Researcher: The target is a stress-response A/B barrel domain-containing protein from Ignavibacteria.

Target sequence: MYKILLMIKETANEEILNSLRDNVLIHLEKALDRKILLGTIDGAKLNDDPYNRVCEIEFSSKYEMDKLLASPEGKSFNRNLTSYFQHISIFFIDYGE

Starting nanobody, numbered sequentially: QVKLQQSGGGLVQPGGSLRLSCAASESVSSLSLFGWYRQAPGNQRELVATILGRIMINYADSVKGRFTISRDNAKNTVYLQMNNLEPGDTAVYYCNLQEKDRSGDTDSYWGQGTQVTVSS

The predicted pose of the binder on its target:
Amino acid sequence: MYKILLMIKETANEEILNSLRDNVLIHLEKALDRKILLGTIDGAKLNDDPYNRVCEIEFSSKYEMDKLLASPEGKSFNRNLTSYFQHISIFFIDYGE
Amino acid sequence: QVKLQQSGGGLVQPGGSLRLSCAASESVSSLSLFGWYRQAPGNQRELVATILGRIMINYADSVKGRFTISRDNAKNTVYLQMNNLEPGDTAVYYCNLQEKDRSGDTDSYWGQGTQVTVSS
Repeated sequence: MYKILLMIKETANEEILNSLRDNVLIHLEKALDRKILLGTIDGAKLNDDPYNRVCEIEFSSKYEMDKLLASPEGKSFNRNLTSYFQHISIFFIDYGE
Repeated sequence: QVKLQQSGGGLVQPGGSLRLSCAASESVSSLSLFGWYRQAPGNQRELVATILGRIMINYADSVKGRFTISRDNAKNTVYLQMNNLEPGDTAVYYCNLQEKDRSGDTDSYWGQGTQVTVSS
């Protein structure tokens, strides 16, 4: 199992969040043919972290992620995501296979 | 304070090749974002290529298939291999590094720029 984890900073206002959905996440939704949920981190900021929202994208393997990112929609996701780098932290997580 | 030192560039004939280098003065995170940008006289600075970690690589449509971005994490260096150069590639090329600090804030650093001139 392999994941992309997007942590979204609390400084990302509603306009930025809508733009991220409309210009970045929509491309993954099209490529995966499923809705991608943007979670709100519930509860206290125990570590005073700057993030208040999270998005998780799961793949069965790194190979499946790489294949999706090479698709036309995956390339659009990749290209558009870089414009939001100041508002997000992105992690690539390998759960082992 | 990270400093970016660029090297490479120069004058080349159409169809020629050049390799640009950009070295960071300090170790950079494997999750940092390196980019190459260019600016021709009278134009806005435009994105050429980006590399996030070693996984997410993007190119402007105008350079796809001709340019290759890569990074050497041991040397804290990003490269731009430019093949089949055209007069329209003439510009000052800048490298950019965006790095997260421990608070998740983004610091942005720019190299000094290097001239690439494609003419006969």

Modeller: All structures and binding effects here are computed, not measured.

Researcher: What does L33T+G104N+T106A do to the nanobody?

Modeller: It is predicted to impair binding. These mutations make CDR1 more polar and alter two small CDR3 residues, but neither this design nor the starting one docks convincingly, so contacts offer no explanation.

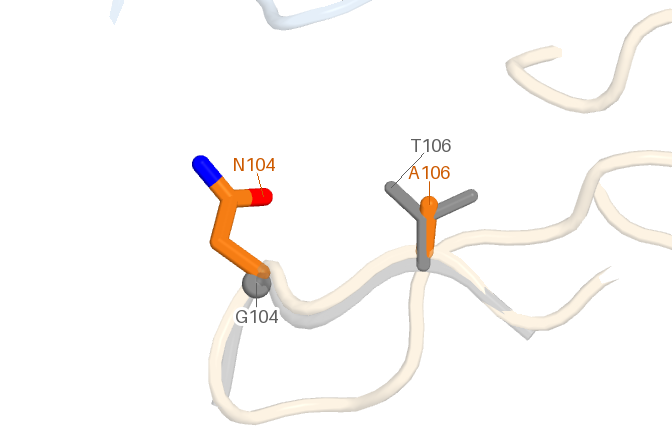
G104N and T106A with the binders overlaid and no target residue near enough to draw; close-ups show old side chains gray, new ones orange and target residues blue. Here and below, any dashes link polar atoms that lie close in one sampled model; some don't hold up in repeat predictions, and the text doesn't count them.

Researcher: And L33F+L52A+E99D, one mutation in each CDR?

Modeller: That comes out behind in the prediction. With an aromatic ring added and two side chains shortened, the nanobody still has no reliable placement.

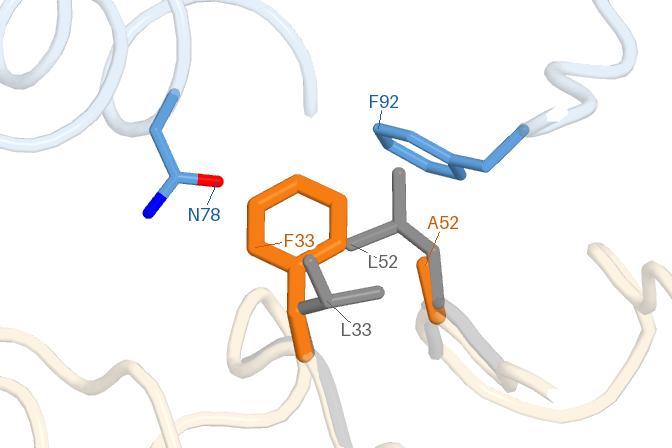
L33F and L52A, binders overlaid, with target Asn78 and Phe92.

Researcher: What about I55Y+G104W+T106L?

Modeller: It is expected to be a weaker binder. Larger side chains in CDR2 and CDR3 yield no trustworthy interface to interpret.

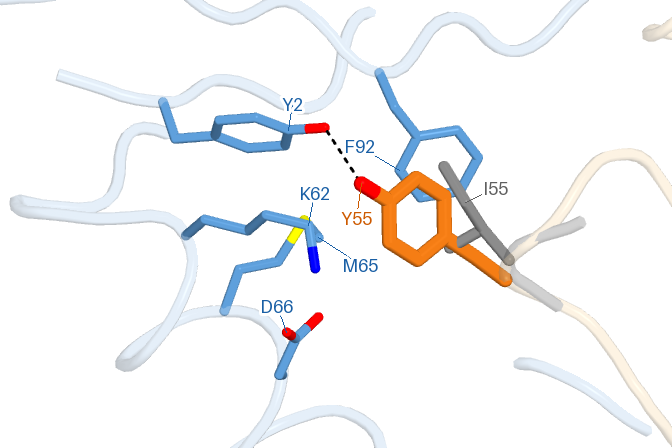
I55Y with target Lys62, Met65, Asp66 and Phe92.

Researcher: How does T50L+L52P+T106K fare?

Modeller: It is predicted to impair binding. CDR2 gains a leucine and a rigid proline, and CDR3 a positive charge, but the docking remains too uncertain to say why.

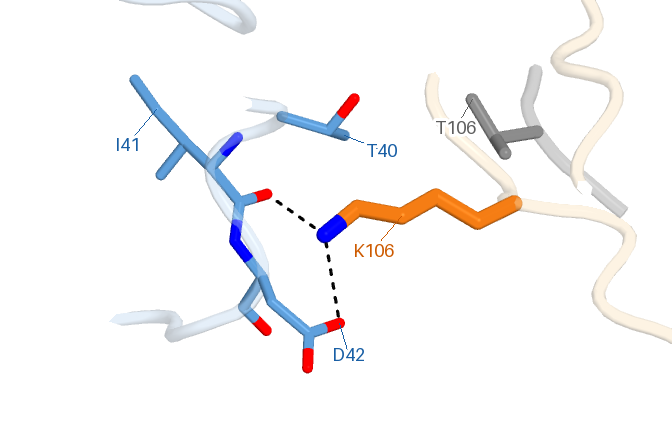
T106K, binders overlaid, with target Thr40, Ile41 and Asp42.

Researcher: And L31S+R54D+I55S?

Modeller: This design is predicted to improve binding and becomes the parent sequence. A well-defined complex now appears. In CDR1, Ser31 hydrogen-bonds to the backbone of Ile90 on a target strand. In CDR2, Asp54 forms a salt bridge with Lys62 on a target helix, while Ser55 hydrogen-bonds to that lysine and to Asp66. Polar partners plausibly suit this charged patch better than isoleucine and an arginine that could repel the lysine, though the three mutations cannot be credited separately.

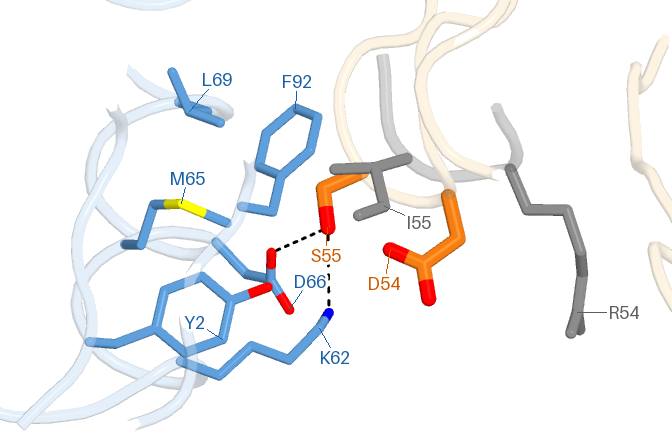
I55S and R54D with target Lys62, Met65 and Asp66.

Researcher: What happens with S103Q+G104W in CDR3?

Modeller: It comes out behind in the prediction. Gln103, like the serine, only grazes the target. Trp104 keeps glycine's backbone hydrogen bond to target Lys9 and adds packing against Pro50, Tyr51, Ser89 and Phe91. However, the binder's Asp54 and Ser55 lose their bonds to the helix, and its Lys100 nears the like-charged Lys9. The added bulk may shift the whole nanobody.

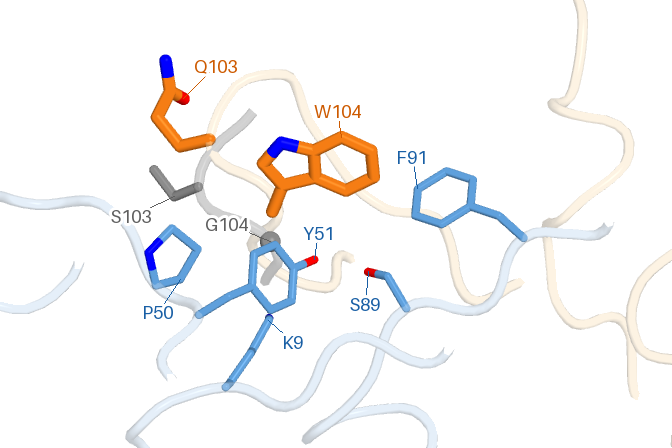
G104W and S103Q with target Lys9, Pro50, Tyr51 and Phe91.

Researcher: And G53Y+N58H in CDR2?

Modeller: I expect a much weaker binder, with no dependable docking. In the parent sequence, Gly53 just brushes target Phe92, while Asn58 packs and hydrogen-bonds against the helical target residues Asn78 and Arg79. Tyrosine may not fit, or histidine may disrupt those bonds.

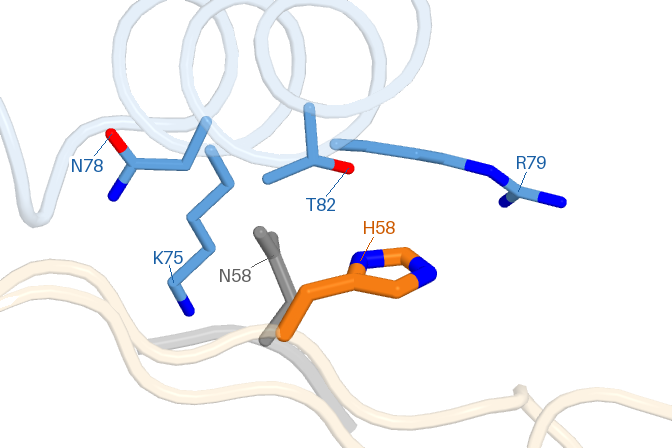
N58H with target Asn78, Arg79 and Thr82.

Researcher: What about D54E+S103V?

Modeller: Predicted binding is essentially unchanged, and the parent sequence stays. Glu54 preserves the salt bridge to target Lys62, suggesting that either acid serves. Val103, like serine, makes only glancing contact with target Lys9 and Pro50.

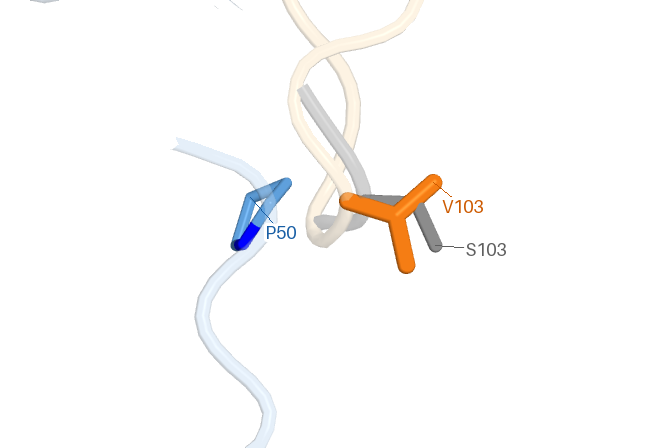
S103V with target Pro50.

Researcher: How about I57Q+S103M+G104M?

Modeller: The combination is predicted to impair binding. Gln57 retains isoleucine's backbone hydrogen bond to target Asn78, and Met103 scarcely reaches Pro50. Met104 keeps the bond to Lys9 and adds packing on Pro50 and Tyr51, but the binder's Leu52 loses contact with target Phe85. Again, bulk in CDR3 may cost contacts elsewhere.

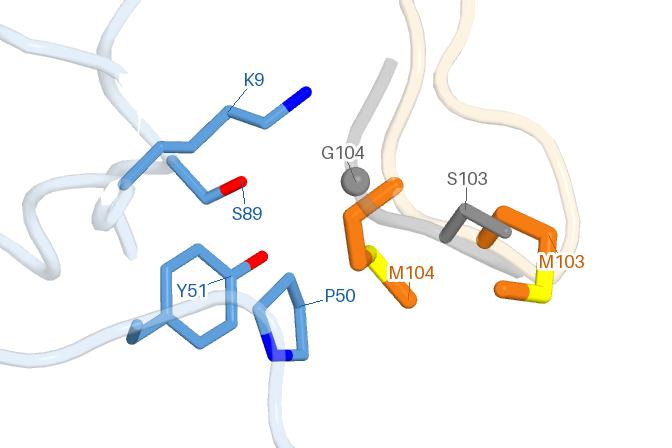
G104M and S103M with target Lys9, Pro50 and Tyr51.

Researcher: And S103P+G104T?

Modeller: It falls far behind in the prediction, and its placement becomes uncertain. Proline and branched threonine both restrict the backbone, perhaps preventing the loop shape that lets Gly104 bond to target Lys9.

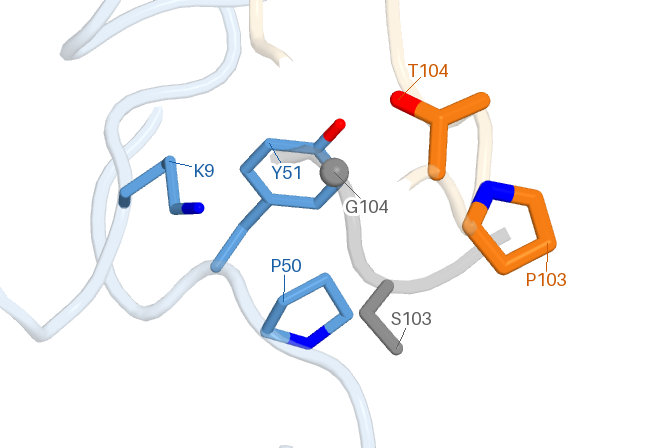
G104T and S103P, overlaid on the parent complex, with target Lys9, Pro50 and Tyr51.

Researcher: What does S31N+L52F+K100T do?

Modeller: It is expected to be a far weaker binder, without a credible complex. All three mutations alter contact residues. Ser31 bonds to target Ile90, and Leu52 packs against Phe85 and Ile90. Lys100 lies against target Phe85 and Ser89 and hydrogen-bonds to the backbone of Phe85 and Ile88, a reach threonine probably cannot match. Any of the three could be responsible.

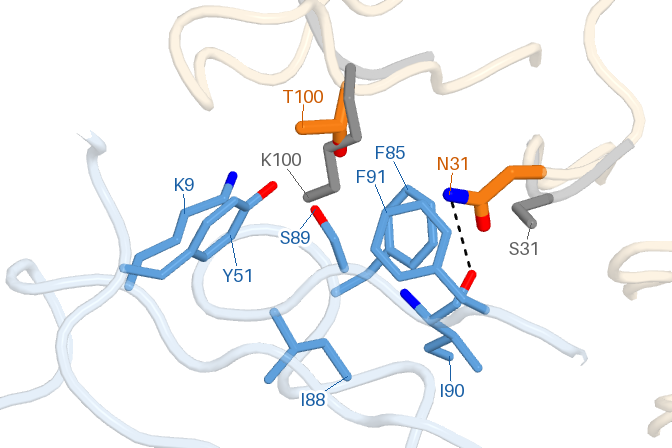
K100T and S31N with target Phe85, Ile88, Ser89 and Ile90.

Researcher: And S31L+I57S+G104P?

Modeller: This is predicted to impair binding severely, leaving no reliable docking. Leucine lacks the hydroxyl that Ser31 offers target Ile90. The other two positions bond through their backbones, to target Asn78 and Lys9, and proline especially could distort that geometry.

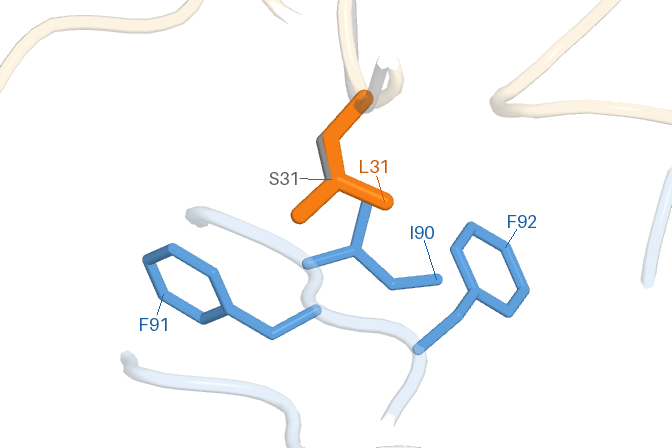
S31L, overlaid on the parent complex, with target Ile90, Phe91 and Phe92.

Researcher: What about L52I+Q98L?

Modeller: It comes out far ahead in the prediction and is the new parent sequence. Ile52 in CDR2 keeps leucine's packing on target Phe85 and Ile90 and also reaches Phe92. Leu98 in CDR3 meets Phe85 as glutamine did, but with a nonpolar side chain. The binder's Ser31 now packs against Ile90 and Phe92 too.

Better coverage of this hydrophobic patch seems to outweigh the costs: Asn58 loses its side-chain bond and packing with target Asn78, Thr106 leaves target Gln86, and Asp54 approaches the like-charged target Asp66. Neither mutation is tested alone.

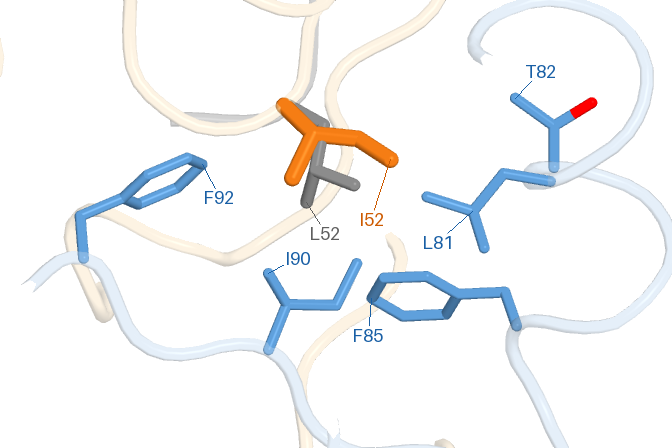
L52I with target Phe85, Ile90 and Phe92.

Researcher: How does S31L+L33Y in CDR1 compare?

Modeller: A much weaker binder is expected, with no settled position on the target. Ser31 sits against the target strand and Leu33 against target Thr82 and Phe85. Enlarging both may crowd the interface, besides removing serine's hydrogen bond.

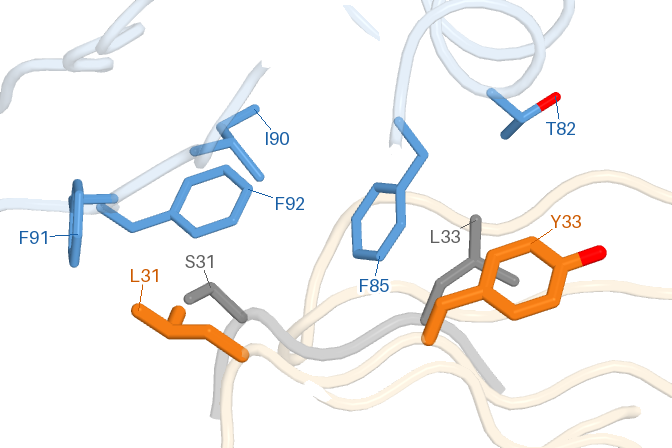
S31L and L33Y with target Thr82, Phe85, Ile90 and Phe92.

Researcher: And S30I+N58Q+S103R?

Modeller: These mutations are predicted to improve binding, and all carry forward into the parent sequence. Ile30 lightly touches target Phe92, where serine had no consistent contact. The longer Gln58 still packs on target Arg79 but exchanges asparagine's hydrogen bond to it for one to Thr82. Arg103 keeps the backbone bond to target Lys9, packs on Pro50 and hydrogen-bonds to the backbone of Asp48. Its length and charge plausibly suit that acidic loop, although no design isolates its contribution.

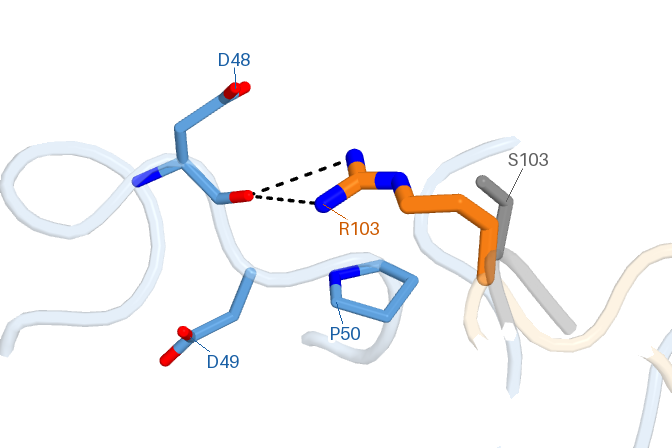
S103R with target Asp48, Asp49 and Pro50.

Researcher: What happens with L33H+G104L?

Modeller: The design drops far behind in the prediction and no longer docks convincingly. Histidine puts a polar ring where Leu33 meets target Thr82 and Phe85, while leucine adds bulk where Gly104 bonds to target Lys9. Either could disturb the fit.

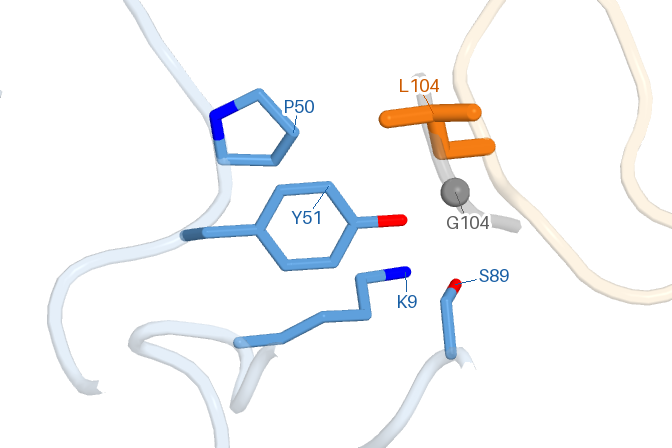
G104L with target Lys9, Pro50, Tyr51 and Ser89.

Researcher: And S31I+Q58R+G104P?

Modeller: That is predicted to impair binding greatly, and no clear complex emerges. Ile31 cannot supply serine's side-chain hydrogen bond, Arg58 would bring positive charge beside target Arg79, and Pro104 constrains the backbone that binds target Lys9. Their separate effects are unresolved.

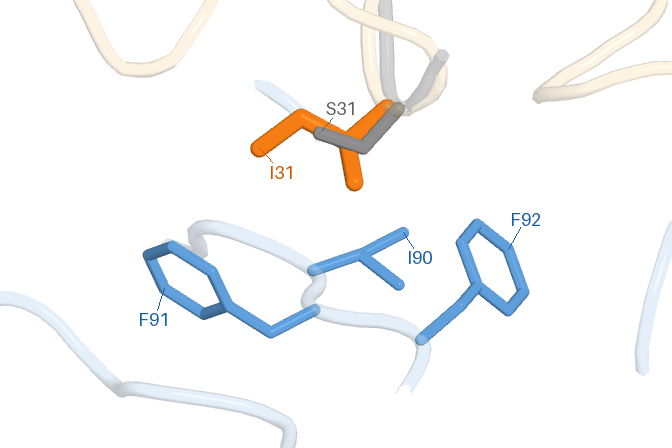
S31I, overlaid on the parent complex, with target Ile90, Phe91 and Phe92.

Researcher: What about S32N+I52L+D105E?

Modeller: It is expected to be a far weaker binder. Glu105 keeps aspartate's salt bridge to target Lys9, and Asn32 loses only serine's faint contact with Phe85. Leu52, however, packs on Ile90 alone, giving up Phe85 and Phe92. The binder's Ser31 also stops packing on Ile90 and Phe92, and its Met56 leaves target Ile4. This suggests that isoleucine's shape matters at 52, though the accompanying mutations may contribute.

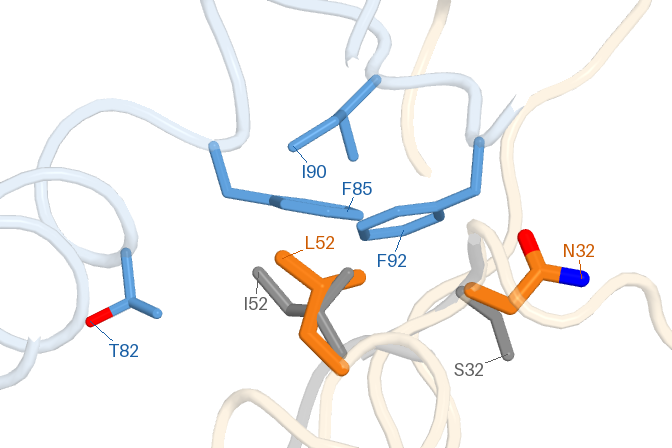
I52L and S32N with target Phe85, Ile90 and Phe92.

Researcher: Which design is best overall?

Modeller: The one carrying S30I+L31S+L52I+R54D+I55S+N58Q+Q98L+S103R. It comes out far ahead of the starting nanobody in the prediction, with a confidently modelled interface.

Its sequence: QVKLQQSGGGLVQPGGSLRLSCAASESVSISSLFGWYRQAPGNQRELVATIIGDSMIQYADSVKGRFTISRDNAKNTVYLQMNNLEPGDTAVYYCNLLEKDRRGDTDSYWGQGTQVTVSS

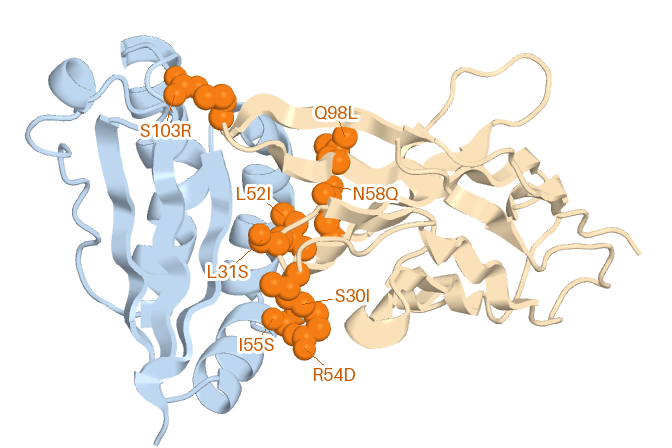
The final complex, with the target pale blue, the binder pale orange and the mutated side chains as orange spheres.

Researcher: What does this target want from a binder?

Modeller: The predictions favor aliphatic side chains over the target's hydrophobic patch: binder Ile52 on Phe85, Ile90 and Phe92, Leu33 and Leu98 on Phe85, and Met56 on Ile4, Leu81 and Phe92.

Around that core, they favor matched polar partners. These are a small hydroxyl at binder position 31 for the Ile90 backbone, an acid at 54 for Lys62, serine at 55 for Asp66, and glutamine at 58 for Thr82. In CDR3, long basic side chains at 100 and 103 reach target backbone atoms, while flexible Gly104 and acidic Asp105 hold target Lys9.

The changes to avoid appear to be larger residues at 31, rings at 33, and replacing Gly104. Every design with one of these falls behind in the prediction, though always alongside other mutations. Extra packing in one loop seems a poor trade when it pulls another loop off the target.